# Editing a nanobody against a TetR-type protein from Lebetimonas, one trial at a time

The target is a HTH tetR-type domain-containing protein from Lebetimonas.

Target sequence: MKQKIIKTALKHFAIEGYKNTSLEKIAKELNITKPALYYHFKNKNDLYNAIFINYFISLEFKISGNIFKDLENYIDSLHAFFTKEPLLSKLLSKEISCEFRNLNEEAVSIITKMIQTLNKILKKTNINPFFIQNMIISSFTTYLNTMEIRKKITSLITCCKISSEFNLKEELMLTITNYIKAKQ

Starting nanobody, numbered sequentially along the chain: QVQLVESGGGVVQPGRSLRLSCAASGSVSRIILMGWYRQAPGKQRELVASIILRSGITNYADSVKGRFTISRDNSKNTMYLQMNSLKPEDTAVYYCYAQTALRTSGGGYIFDDYWGQGTQVTVSS

In silico complex, binder last:
């Protein structure tokens, strides 16, 4: 039951945002009472944080000590993670715009693993890990969040052969690799 | 300051079980997450299992899912790893891990990592 509540809640929070999400609507969709939902989660914020913890805790990054291999593994892991559940990219984008105000210490710890990993990978460089994180995260979230509008744009514009799809992993890896080599 | 002391390692035959324990002491009220990592010779240290203390949410490496169970005894500040159906590939030094969080006056957090000394687990015939 707890996992079903988390999965249903993800849809509501990712689409409607934190403020506009109703626990009553979530309970109704699951055909459970509001007290039954409160048995598992103390309040709206507790459920919201459980979503972040439940999905992001499994996000793992392998570190070999080779910067380019480690960056490829980092990019591959994020691609697989967000592709498996695209609602997570919508959820993360909304919470970033709120400056993580809705996250508790456990969720913050889990989410910041992404930047802490980049800091380790880039340790022996002069590259700010936030710059690399911005390139990767913004590219994945924008790519996934704009999937339908890119298809619509290509159908509305017939003057040019523009593909609505591209290999984001390859483009990111090529771009970041060349950037790092140039910064030597 | 948090101190972590592992116990329960040893030598066992394939298919058998071991239970690791990790006793935490010191500033244990600040711990938000505990876990087990392992390191085989010539390999990188890898996550085996973790548990979020507040929510009880667990995470397992794919290689141990369904065989290993992480748990915690709240009254003793002790974390356990039940390792069933052990394989030679599980041979490693197992480290207890804890992460603490301290809220700053500015509304942010300080996170600190603590490691045990490690306990050897050897799975061989």
């Amino acid at each position: 039951m707890k996992q079903k509540i988390i999965k249903t809640a993800l849809k509501h929070f990712a689409i409607e945002g934190y403020k506009n999400t109703s626990l009553e609507k979530i309970a109704k969709e699951l055909n459970i009472t509001k007290p039954a939902l409160y048995y598992h989660f103390k309040n709206k914020n507790d459920l919201y944080n459980a979503i972040f913890i439940n999905y992001f805790i499994s996000l793992e990054f392998k570190i070999s000590g080779n910067i380019f291999k480690d960056l490829e593994n980092y990019i591959d892991s994020l691609h697989a993670f967000f592709t498996k559940e695209p609602l997570l990219s919508k959820l993360l984008s909304k919470e970033i715009s709120c400056e993580f105000r809705n996250l508790n210490e456990e969720a913050v710890s889990i989410i910041t693993k992404m930047i802490q990993t980049l800091n380790k990978i880039l340790k022996k460089t002069n590259i700010n890990p936030f710059f690399i994180q911005n390139m990767i995260i913004s590219s994945f979230t924008t790519y996934l969040n704009t999937m339908e509008i890119r298809k619509k744009i290509t159908s509305l514009i017939t003057c040019c052969k523009i593909s609505s799809e591209f290999n984001l992993k390859e483009e990111l890896m090529l771009t970041i690799t060349n950037y790092i080599k140039a910064k030597q | 300051q948090v101190q972590l002391v592992e116990s329960g390692g040893g030598v066992v035959q394939p298919g058998r079980s071991l239970r690791l324990s990790c006793a935490a002491s010191g500033s244990v009220s600040r711990i938000i997450l505990m876990g087990w990592y392992r390191q085989a010779p010539g390999k990188q240290r890898e996550l085996v299992a973790s548990i979020i203390l507040r929510s009880g949410i667990t995470n397992y490496a794919d290689s141990v899912k369904g065989r290993f169970t992480i748990s915690r005894d709240n009254s003793k500040n002790t974390m356990y790893l039940q390792m069933n159906s052990l394989k030679p590939e599980d041979t490693a030094v197992y480290y207890c891990y804890a992460q603490t969080a301290l809220r700053t006056s500015g509304g942010g957090y300080i996170f600190d990592d603590y490691w045990g000394q490690g306990t050897q687990v050897t799975v061989s015939s």

No laboratory measurements went into this; the structures and the binding outcomes are all computed predictions.

## Trial 1: Ser50→Thr / Asn59→Asp / Phe111→Leu

Two of these edits are in CDR2 and one is in CDR3. In the starting design, the binder's Ser50 only grazes the target's Ile57. Asn59 packs against that same Ile57, and its side chain hydrogen-bonds to the Ile57 backbone. Phe111, in CDR3, lies against the target's Val108 and Ser109.

The triple variant scores far below the baseline, so the starting design is kept. The model no longer finds a placement it trusts, which leaves no new contacts to describe. Replacing an aromatic ring with the smaller Leu may contribute, but three edits arrive together and this trial cannot separate them.

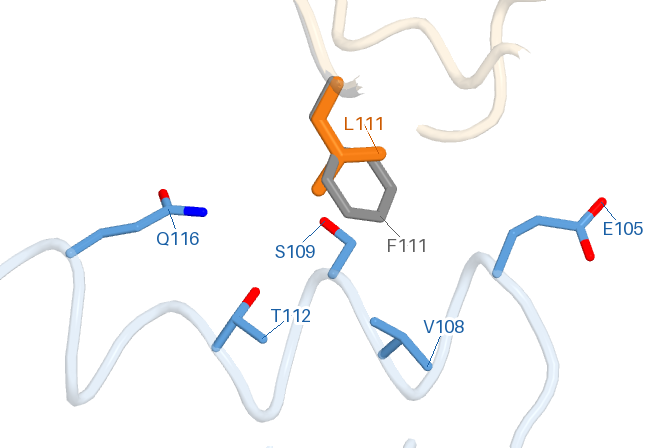
Close-up of Phe111→Leu, with the variant laid onto the earlier design's pose; the old side chain is gray, the new one orange, and target residues Glu105, Val108, Ser109, Thr112 and Gln116 are blue. These views use one predicted model apiece and draw its polar contacts as dashes; the text counts only contacts that most of the models share.

## Trial 2: Phe111→Thr

This trial edits CDR3 position 111 alone. Phe111 still packs on the target's Val108 and Ser109 in the baseline, and Thr offers a small, partly polar side chain in its place.

The variant ranks far worse, and the baseline is unchanged. Again the predicted complex loses a dependable arrangement. Because this is a single edit, the loss belongs to position 111: Thr has neither the size nor the aromatic face of Phe, which probably leaves the contact with Val108 poorly filled.

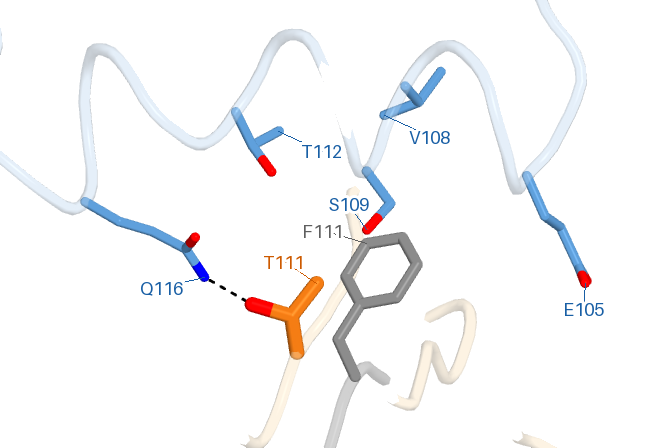
Close-up of Phe111→Thr, with target residues Glu105, Val108, Ser109, Thr112 and Gln116.

## Trial 3: Ile32→Glu / Leu53→Met / Arg54→Leu

Ile32, in CDR1, packs on the target's Glu105 and Glu106. In CDR2, Leu53 makes only slight contact with Glu106, while Arg54 packs on Glu106 and hydrogen-bonds to it through its own backbone.

The calculation strongly disfavors the combination, and the starting design remains the baseline. No reliable pose comes back. One plausible reason is charge: the edits bring a negative side chain to a spot beside two target glutamates and remove a positive one nearby. How much each edit contributes is unknown.

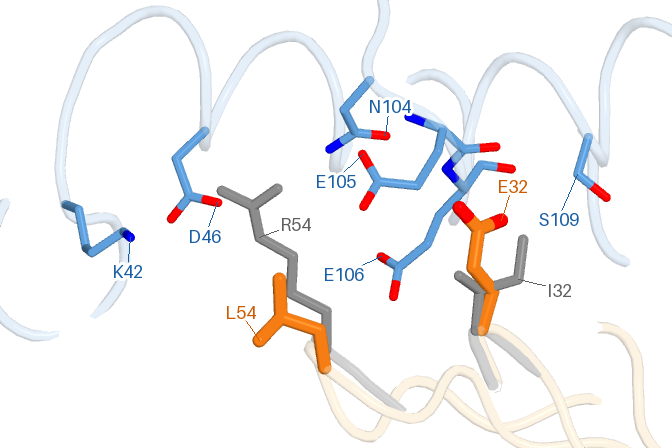
Close-up of Ile32→Glu and Arg54→Leu, with the variant laid onto the earlier design's pose and target residues Lys42, Asp46, Asn104, Glu105, Glu106 and Ser109.

## Trial 4: Ile32→Arg / Leu53→Ile / Tyr109→His

Position 32 now receives a positive charge, next to the same Glu105 and Glu106 that Ile32 packs on. Leu53, which hardly meets Glu106, becomes the similarly apolar Ile. In CDR3, Tyr109 packs on the target's Glu105 and Val108 before it is replaced by His.

This variant is predicted to bind far worse than the baseline, which carries on unchanged. The binder's position becomes uncertain, so any attraction between Arg32 and the glutamates cannot be confirmed. Opposite charge is evidently not enough to rescue this set. Swapping apolar or aromatic packing for more polar side chains may be part of the problem, though the edits are not isolated.

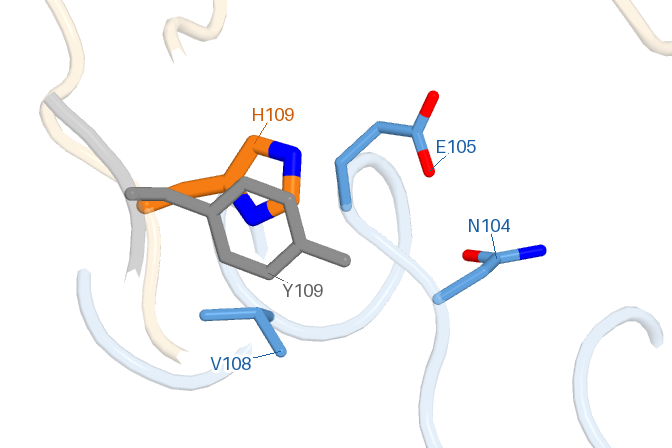
Close-up of Tyr109→His, with the variant laid onto the earlier design's pose and target residues Asn104, Glu105 and Val108.

## Trial 5: Gly56→Arg

Gly56 sits in CDR2 and has no lasting contact with the target. The edit gives this position a long, positively charged side chain.

The variant scores above the baseline and becomes the new one, so Arg56 is carried forward. Arg56 itself shows no steady target contact here. The visible change is next door, where the backbone of the binder's Ser55 gains a hydrogen bond to the target's Lys2. That may help, but the contacts do not really explain the gain.

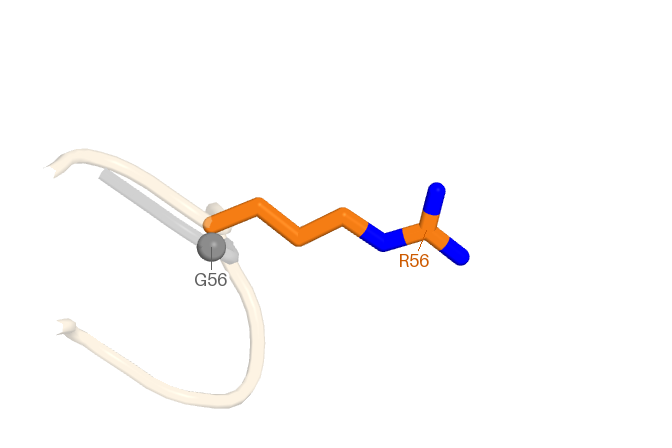
Close-up of Gly56→Arg, where no target residue is close enough to be drawn.

## Trial 6: Ile32→Phe

With Arg56 in place, CDR1 is edited again. Ile32 still packs on the target's Glu105 and Glu106, and Phe keeps the position apolar while adding a larger, aromatic side chain.

It ranks far worse than the baseline, which is retained. The model gives no trustworthy pose for Phe32. Since Phe is as free of charge as Ile, polarity is an unlikely culprit; the extra size may not suit this version of the interface.

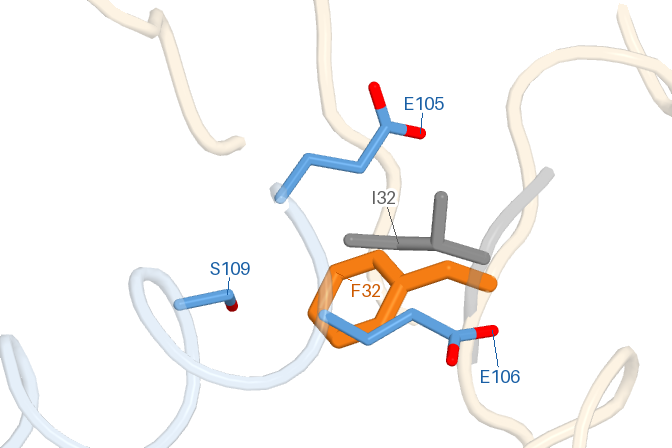
Close-up of Ile32→Phe, with target residues Glu105, Glu106 and Ser109.

## Trial 7: Ser55→Ala

Ser55, in CDR2, reaches the target's Lys2 through a backbone hydrogen bond, and its side chain has no listed contact. The edit removes the hydroxyl and leaves the backbone in place.

The calculation favors this variant, which becomes the new baseline with Ala55 and Arg56 together. The backbone of Ala55 keeps its bond to Lys2 and adds one to Glu106, and the backbone of Leu53 also gains a bond to Glu106. In exchange, the binder's Ile52 loses its packing on the target's Ile110. A small side chain may let the loop sit close enough for these backbone contacts.

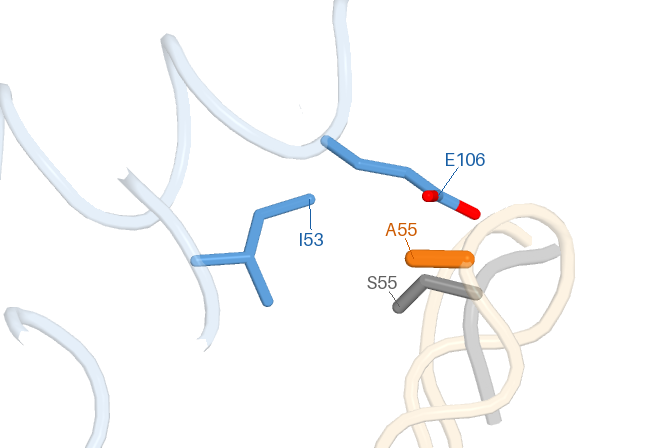
Close-up of Ser55→Ala, with target residues Ile53 and Glu106.

## Trial 8: Ile57→His / Asn59→Lys / Tyr109→Ser

In the current baseline, the binder's Ile57 packs on the target's Ala50, Ile53 and Asn54. Asn59 rests against the target's Ile57, and Tyr109 packs on Asn104, Glu105 and Val108. The edits place His and Lys in CDR2 and the much smaller Ser in CDR3.

The trial ends far below the baseline, and nothing is carried forward. The interface is not predicted with any confidence. More polar side chains near Ile53 and Ile57, plus the loss of an aromatic ring at 109, would plausibly weaken packing, but their shares cannot be told apart.

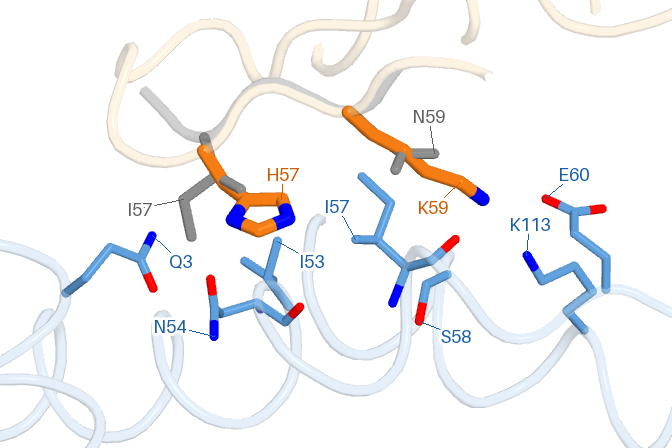
Close-up of Ile57→His and Asn59→Lys, with the variant laid onto the earlier design's pose and target residues Gln3, Ile53, Asn54, Ile57, Ser58, Glu60 and Lys113.

## Trial 9: Arg54→Asp / Asn59→Pro / Gln99→Arg

Arg54 now forms a salt bridge with the target's Glu105, alongside its packing on Glu106 and its backbone hydrogen bond to that residue. Asn59 packs on the target's Ile57. Gln99, in CDR3, hydrogen-bonds to Ser109.

This set is predicted to bind much worse, so the baseline holds. No convincing pose survives. Arg54→Asp reverses the charge facing Glu105 and Glu106, so repulsion is a reasonable suspect, while the effects of Pro59 and Arg99 stay unresolved.

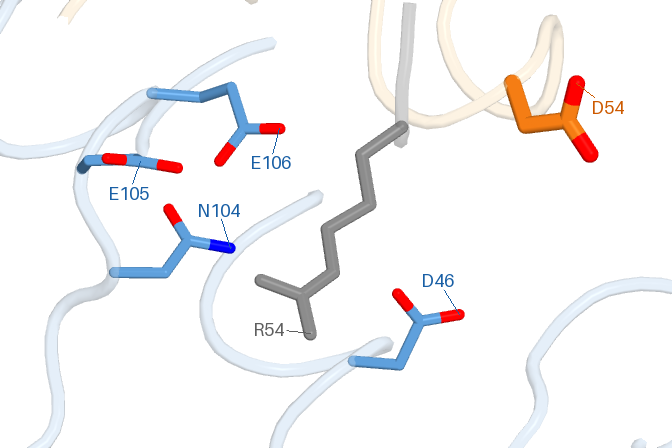
Close-up of Arg54→Asp, with target residues Asp46, Asn104, Glu105 and Glu106.

## Trial 10: Ser50→Arg / Ile52→Glu / Arg54→Ser

All three edits fall in CDR2. Ser50 has marginal contact with the target's Ile57, Ile52 packs on Ile53, Ile57 and Glu106, and Arg54 has the salt bridge and Glu106 contacts described above.

The variant ranks far worse, leaving the baseline as it was. The predicted binding arrangement is again unreliable. Glu52 would bring a negative charge to a largely apolar patch that also contains Glu106, and Ser54 cannot form Arg's salt bridge. Either could hurt, and the trial does not say which matters more.

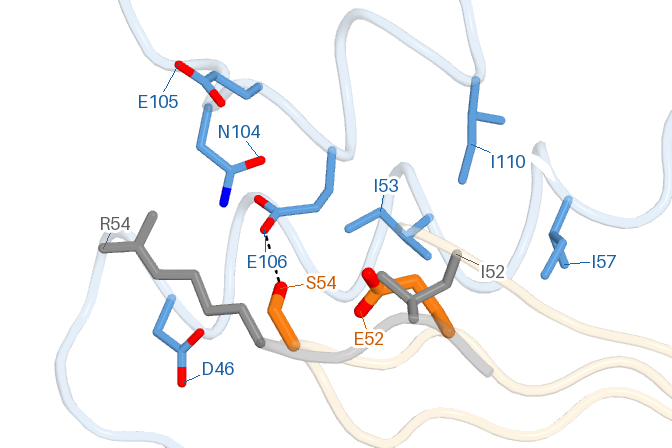
Close-up of Ile52→Glu and Arg54→Ser, with target residues Asp46, Ile53, Ile57, Asn104, Glu105, Glu106 and Ile110.

## Trial 11: Ile32→Phe

The edit from trial 6 is repeated, this time with Ala55 present. Ile32 packs on Glu105 and Glu106, as before.

Phe32 still scores far below the baseline and is not kept. This time there is a pose to examine: Phe32 packs on Glu106 and Ser109 but no longer on Glu105. The binder's Ile52 regains Ile110, while the backbone of Leu53 loses its hydrogen bond to Glu106. The larger ring may shift the neighboring contacts, although this modest exchange does not fully account for so large a drop.

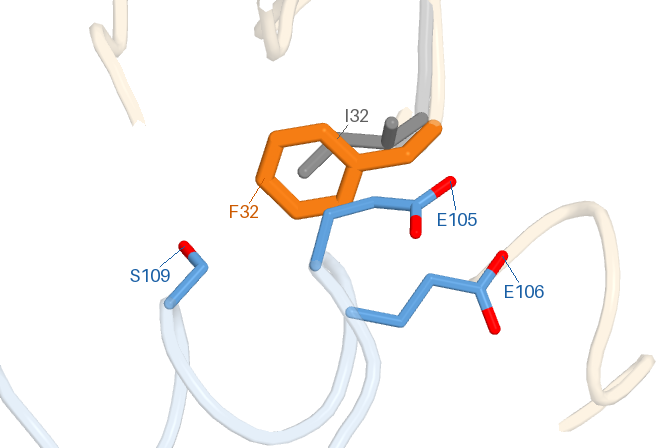
Close-up of Ile32→Phe, with target residues Glu105, Glu106 and Ser109.

## Trial 12: Phe111→Tyr

Position 111 packs on the target's Val108 and Ser109. Tyr preserves the aromatic ring and adds a hydroxyl.

The calculation disfavors the edit by a wide margin, and Phe111 stays. Yet Tyr111 keeps both packing contacts and gains a side-chain hydrogen bond to the backbone of Glu105. The listed loss is elsewhere: Leu53's backbone bond to Glu106. That may matter, but the contacts alone leave the size of the decline unexplained.

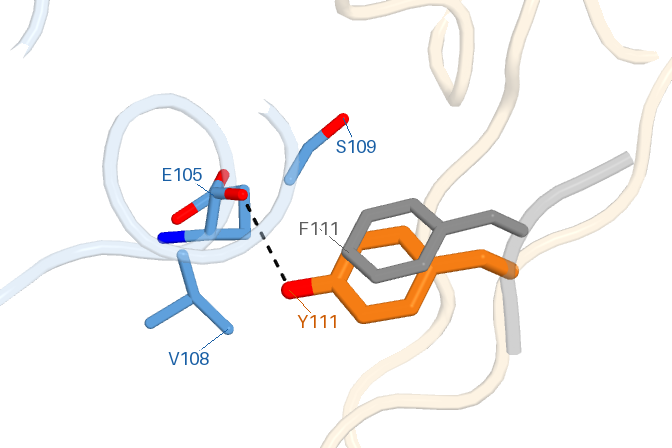
Close-up of Phe111→Tyr, with target residues Glu105, Val108 and Ser109.

## Trial 13: Arg54→Tyr

Arg54 is tested by itself. It has a salt bridge with Glu105, packs on Glu106 and bonds to Glu106 through its backbone. Tyr is sizable and can form hydrogen bonds, but it lacks the positive charge.

The variant is predicted to bind far worse, and the baseline keeps Arg54. The model cannot place the complex confidently. With no other edit involved, the drop can be assigned to this substitution, and the missing positive charge beside acidic residues is the likeliest reason.

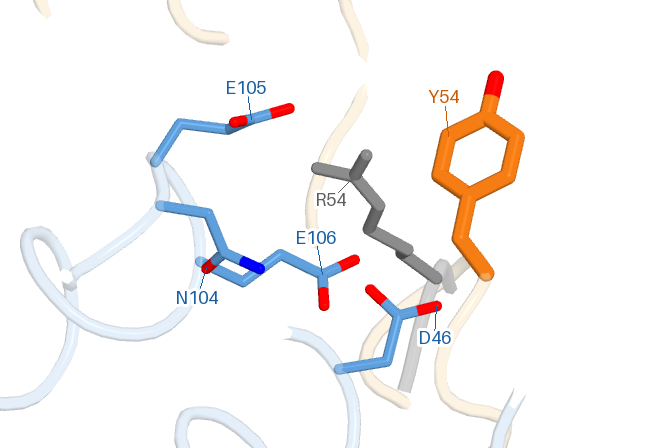
Close-up of Arg54→Tyr, with the variant laid onto the earlier design's pose and target residues Asp46, Asn104, Glu105 and Glu106.

## Trial 14: Ile32→Phe / Ile52→Tyr / Ala55→Ser

Ile32 packs on Glu105 and Glu106; Ile52 packs on the target's Ile53, Ile57 and Glu106; and Ala55 makes backbone hydrogen bonds to Lys2 and Glu106. The edits add two aromatic rings and restore the original Ser at 55.

The result is level with the baseline, so none of the three is adopted. Phe32 now touches Glu105, Glu106 and Ser109, while Tyr52 retains all of Ile52's partners. Ser55 keeps the backbone bonds, packs on Ala50 and adds a side-chain bond to Glu106. Gln99 loses its bond to Ser109. Gains and losses may roughly cancel, and Phe32 is evidently tolerated in this company.

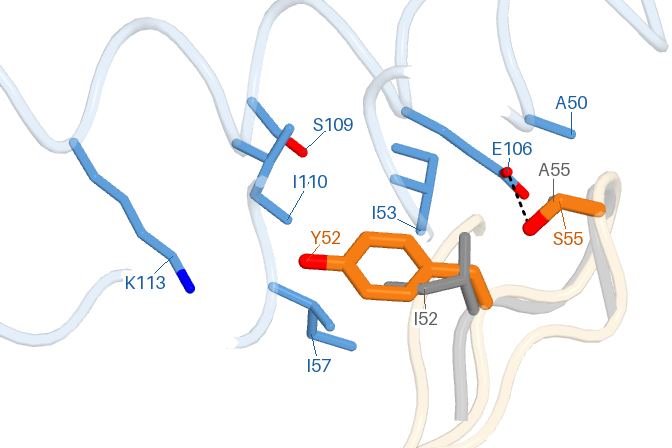
Close-up of Ile52→Tyr and Ala55→Ser, with target residues Ala50, Ile53, Ile57, Glu106, Ser109, Ile110 and Lys113.

## Trial 15: Ile52→Tyr / Tyr109→Phe / Phe111→Tyr

The baseline still has Ile52 against Ile53, Ile57 and Glu106. Tyr109 packs on Asn104, Glu105 and Val108, and Phe111 on Val108 and Ser109. These edits exchange the two CDR3 aromatics and put another ring in CDR2.

This combination ranks better and becomes the new baseline, with all three edits carried forward. Tyr52 keeps its predecessor's contacts and adds Ile110. Phe109 holds the same three partners as Tyr109. Tyr111 hydrogen-bonds to the backbones of Glu105 and Ser109 and also packs on Glu105, and Ala55 now packs on Ala50. Broader aromatic packing with added polar contacts is a fair explanation, but the credit belongs to the set.

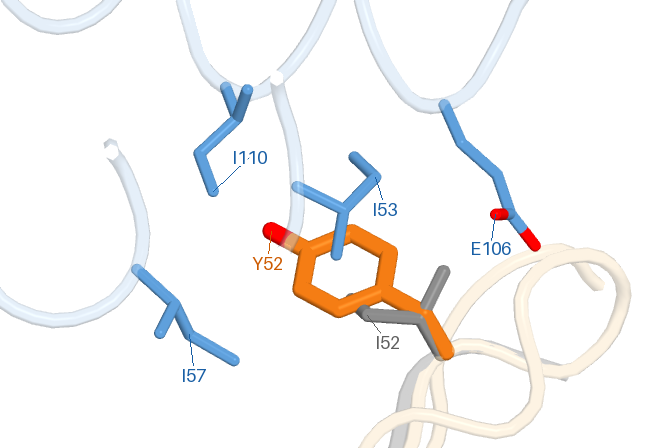
Close-up of Ile52→Tyr, with target residues Ile53, Ile57, Glu106 and Ile110.

## Trial 16: Ala55→Tyr

Ala55 makes backbone hydrogen bonds to Lys2 and Glu106 and packs on Ala50 and Ile53. Tyr brings a far larger side chain to the same place.

The variant ranks worse, so Ala55 stays. Tyr55 does gain contacts, packing on Asp46, Asn49, Ala50, Ile53 and Glu106 and hydrogen-bonding to Asn104. However, its backbone bond to Glu106 disappears, as does Leu53's. Ile32 loses Glu105, and Arg54 trades a salt bridge with Asp46 for one with Glu106. The binder's Ile57 gains the target's Ile57. The bulk probably disturbs a closely fitted loop more than its new contacts repay.

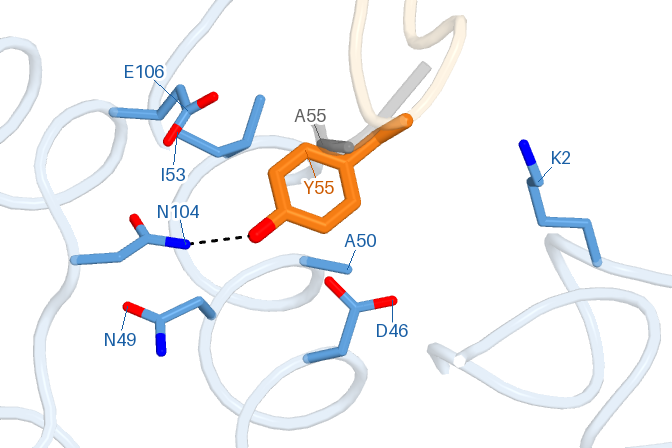
Close-up of Ala55→Tyr, with target residues Lys2, Asp46, Asn49, Ala50, Ile53, Asn104 and Glu106.

## The overall best design

The best design is the one from trial 15. It carries Ile52→Tyr / Ser55→Ala / Gly56→Arg / Tyr109→Phe / Phe111→Tyr and is predicted to bind far better than the starting nanobody.

Final sequence: QVQLVESGGGVVQPGRSLRLSCAASGSVSRIILMGWYRQAPGKQRELVASIYLRARITNYADSVKGRFTISRDNSKNTMYLQMNSLKPEDTAVYYCYAQTALRTSGGGFIYDDYWGQGTQVTVSS

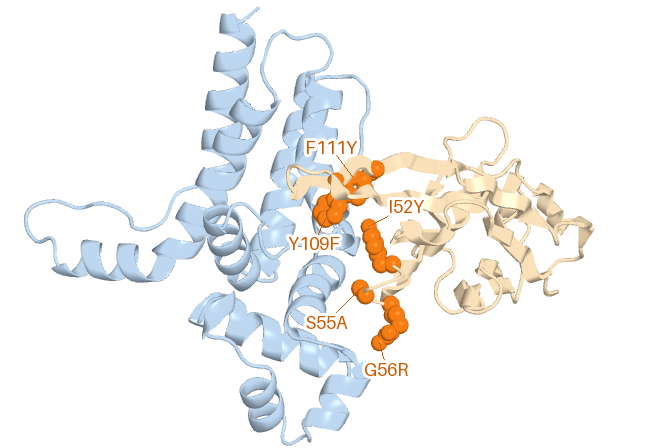
The whole final complex, with the target pale blue, the binder pale orange, and the side chains that differ from the start shown as orange spheres.

## What this target wants from a binder

The predictions favor a positive side chain at binder position 54, facing the target's acidic Asp46, Glu105 and Glu106. Tyr alone fails there, and the sets containing Leu, Asp or Ser fail too. Positive charge is not a universal remedy, though: the set with Arg32 also does poorly.

Position 111 calls for an aromatic ring against Val108 and Ser109. Leu, in a set, and Thr, alone, both fare badly. The choice between Phe and Tyr depends on context, since Tyr loses alone but belongs to the winning trio. At 109, Tyr and Phe both work within good designs, while sets containing His or Ser do not.

In CDR2, position 52 suits an apolar or aromatic side chain over Ile53, Ile57 and Ile110; Ile and Tyr both serve, and the set with Glu fails. The binder's Ile57 and Asn59 are best left alone on present evidence, though their replacements were tried only in groups. Position 55 favors something small that preserves backbone bonding to Lys2 and Glu106: Ala beats Ser in the direct comparison, and Tyr is too much.

Arg56 helps, for reasons that remain partly unclear. In the final model it hydrogen-bonds to the backbone of His40, but it also sits near the like-charged Lys2. At position 32, Ile is the safer choice: Phe loses twice alone and only breaks even in company.

The broad advice is to match the acidic patch with Arg54, cover the apolar patch with apolar or aromatic side chains, and avoid bulk that disturbs the CDR2 backbone. A new contact is not automatically a gain, because the neighbors may pay for it.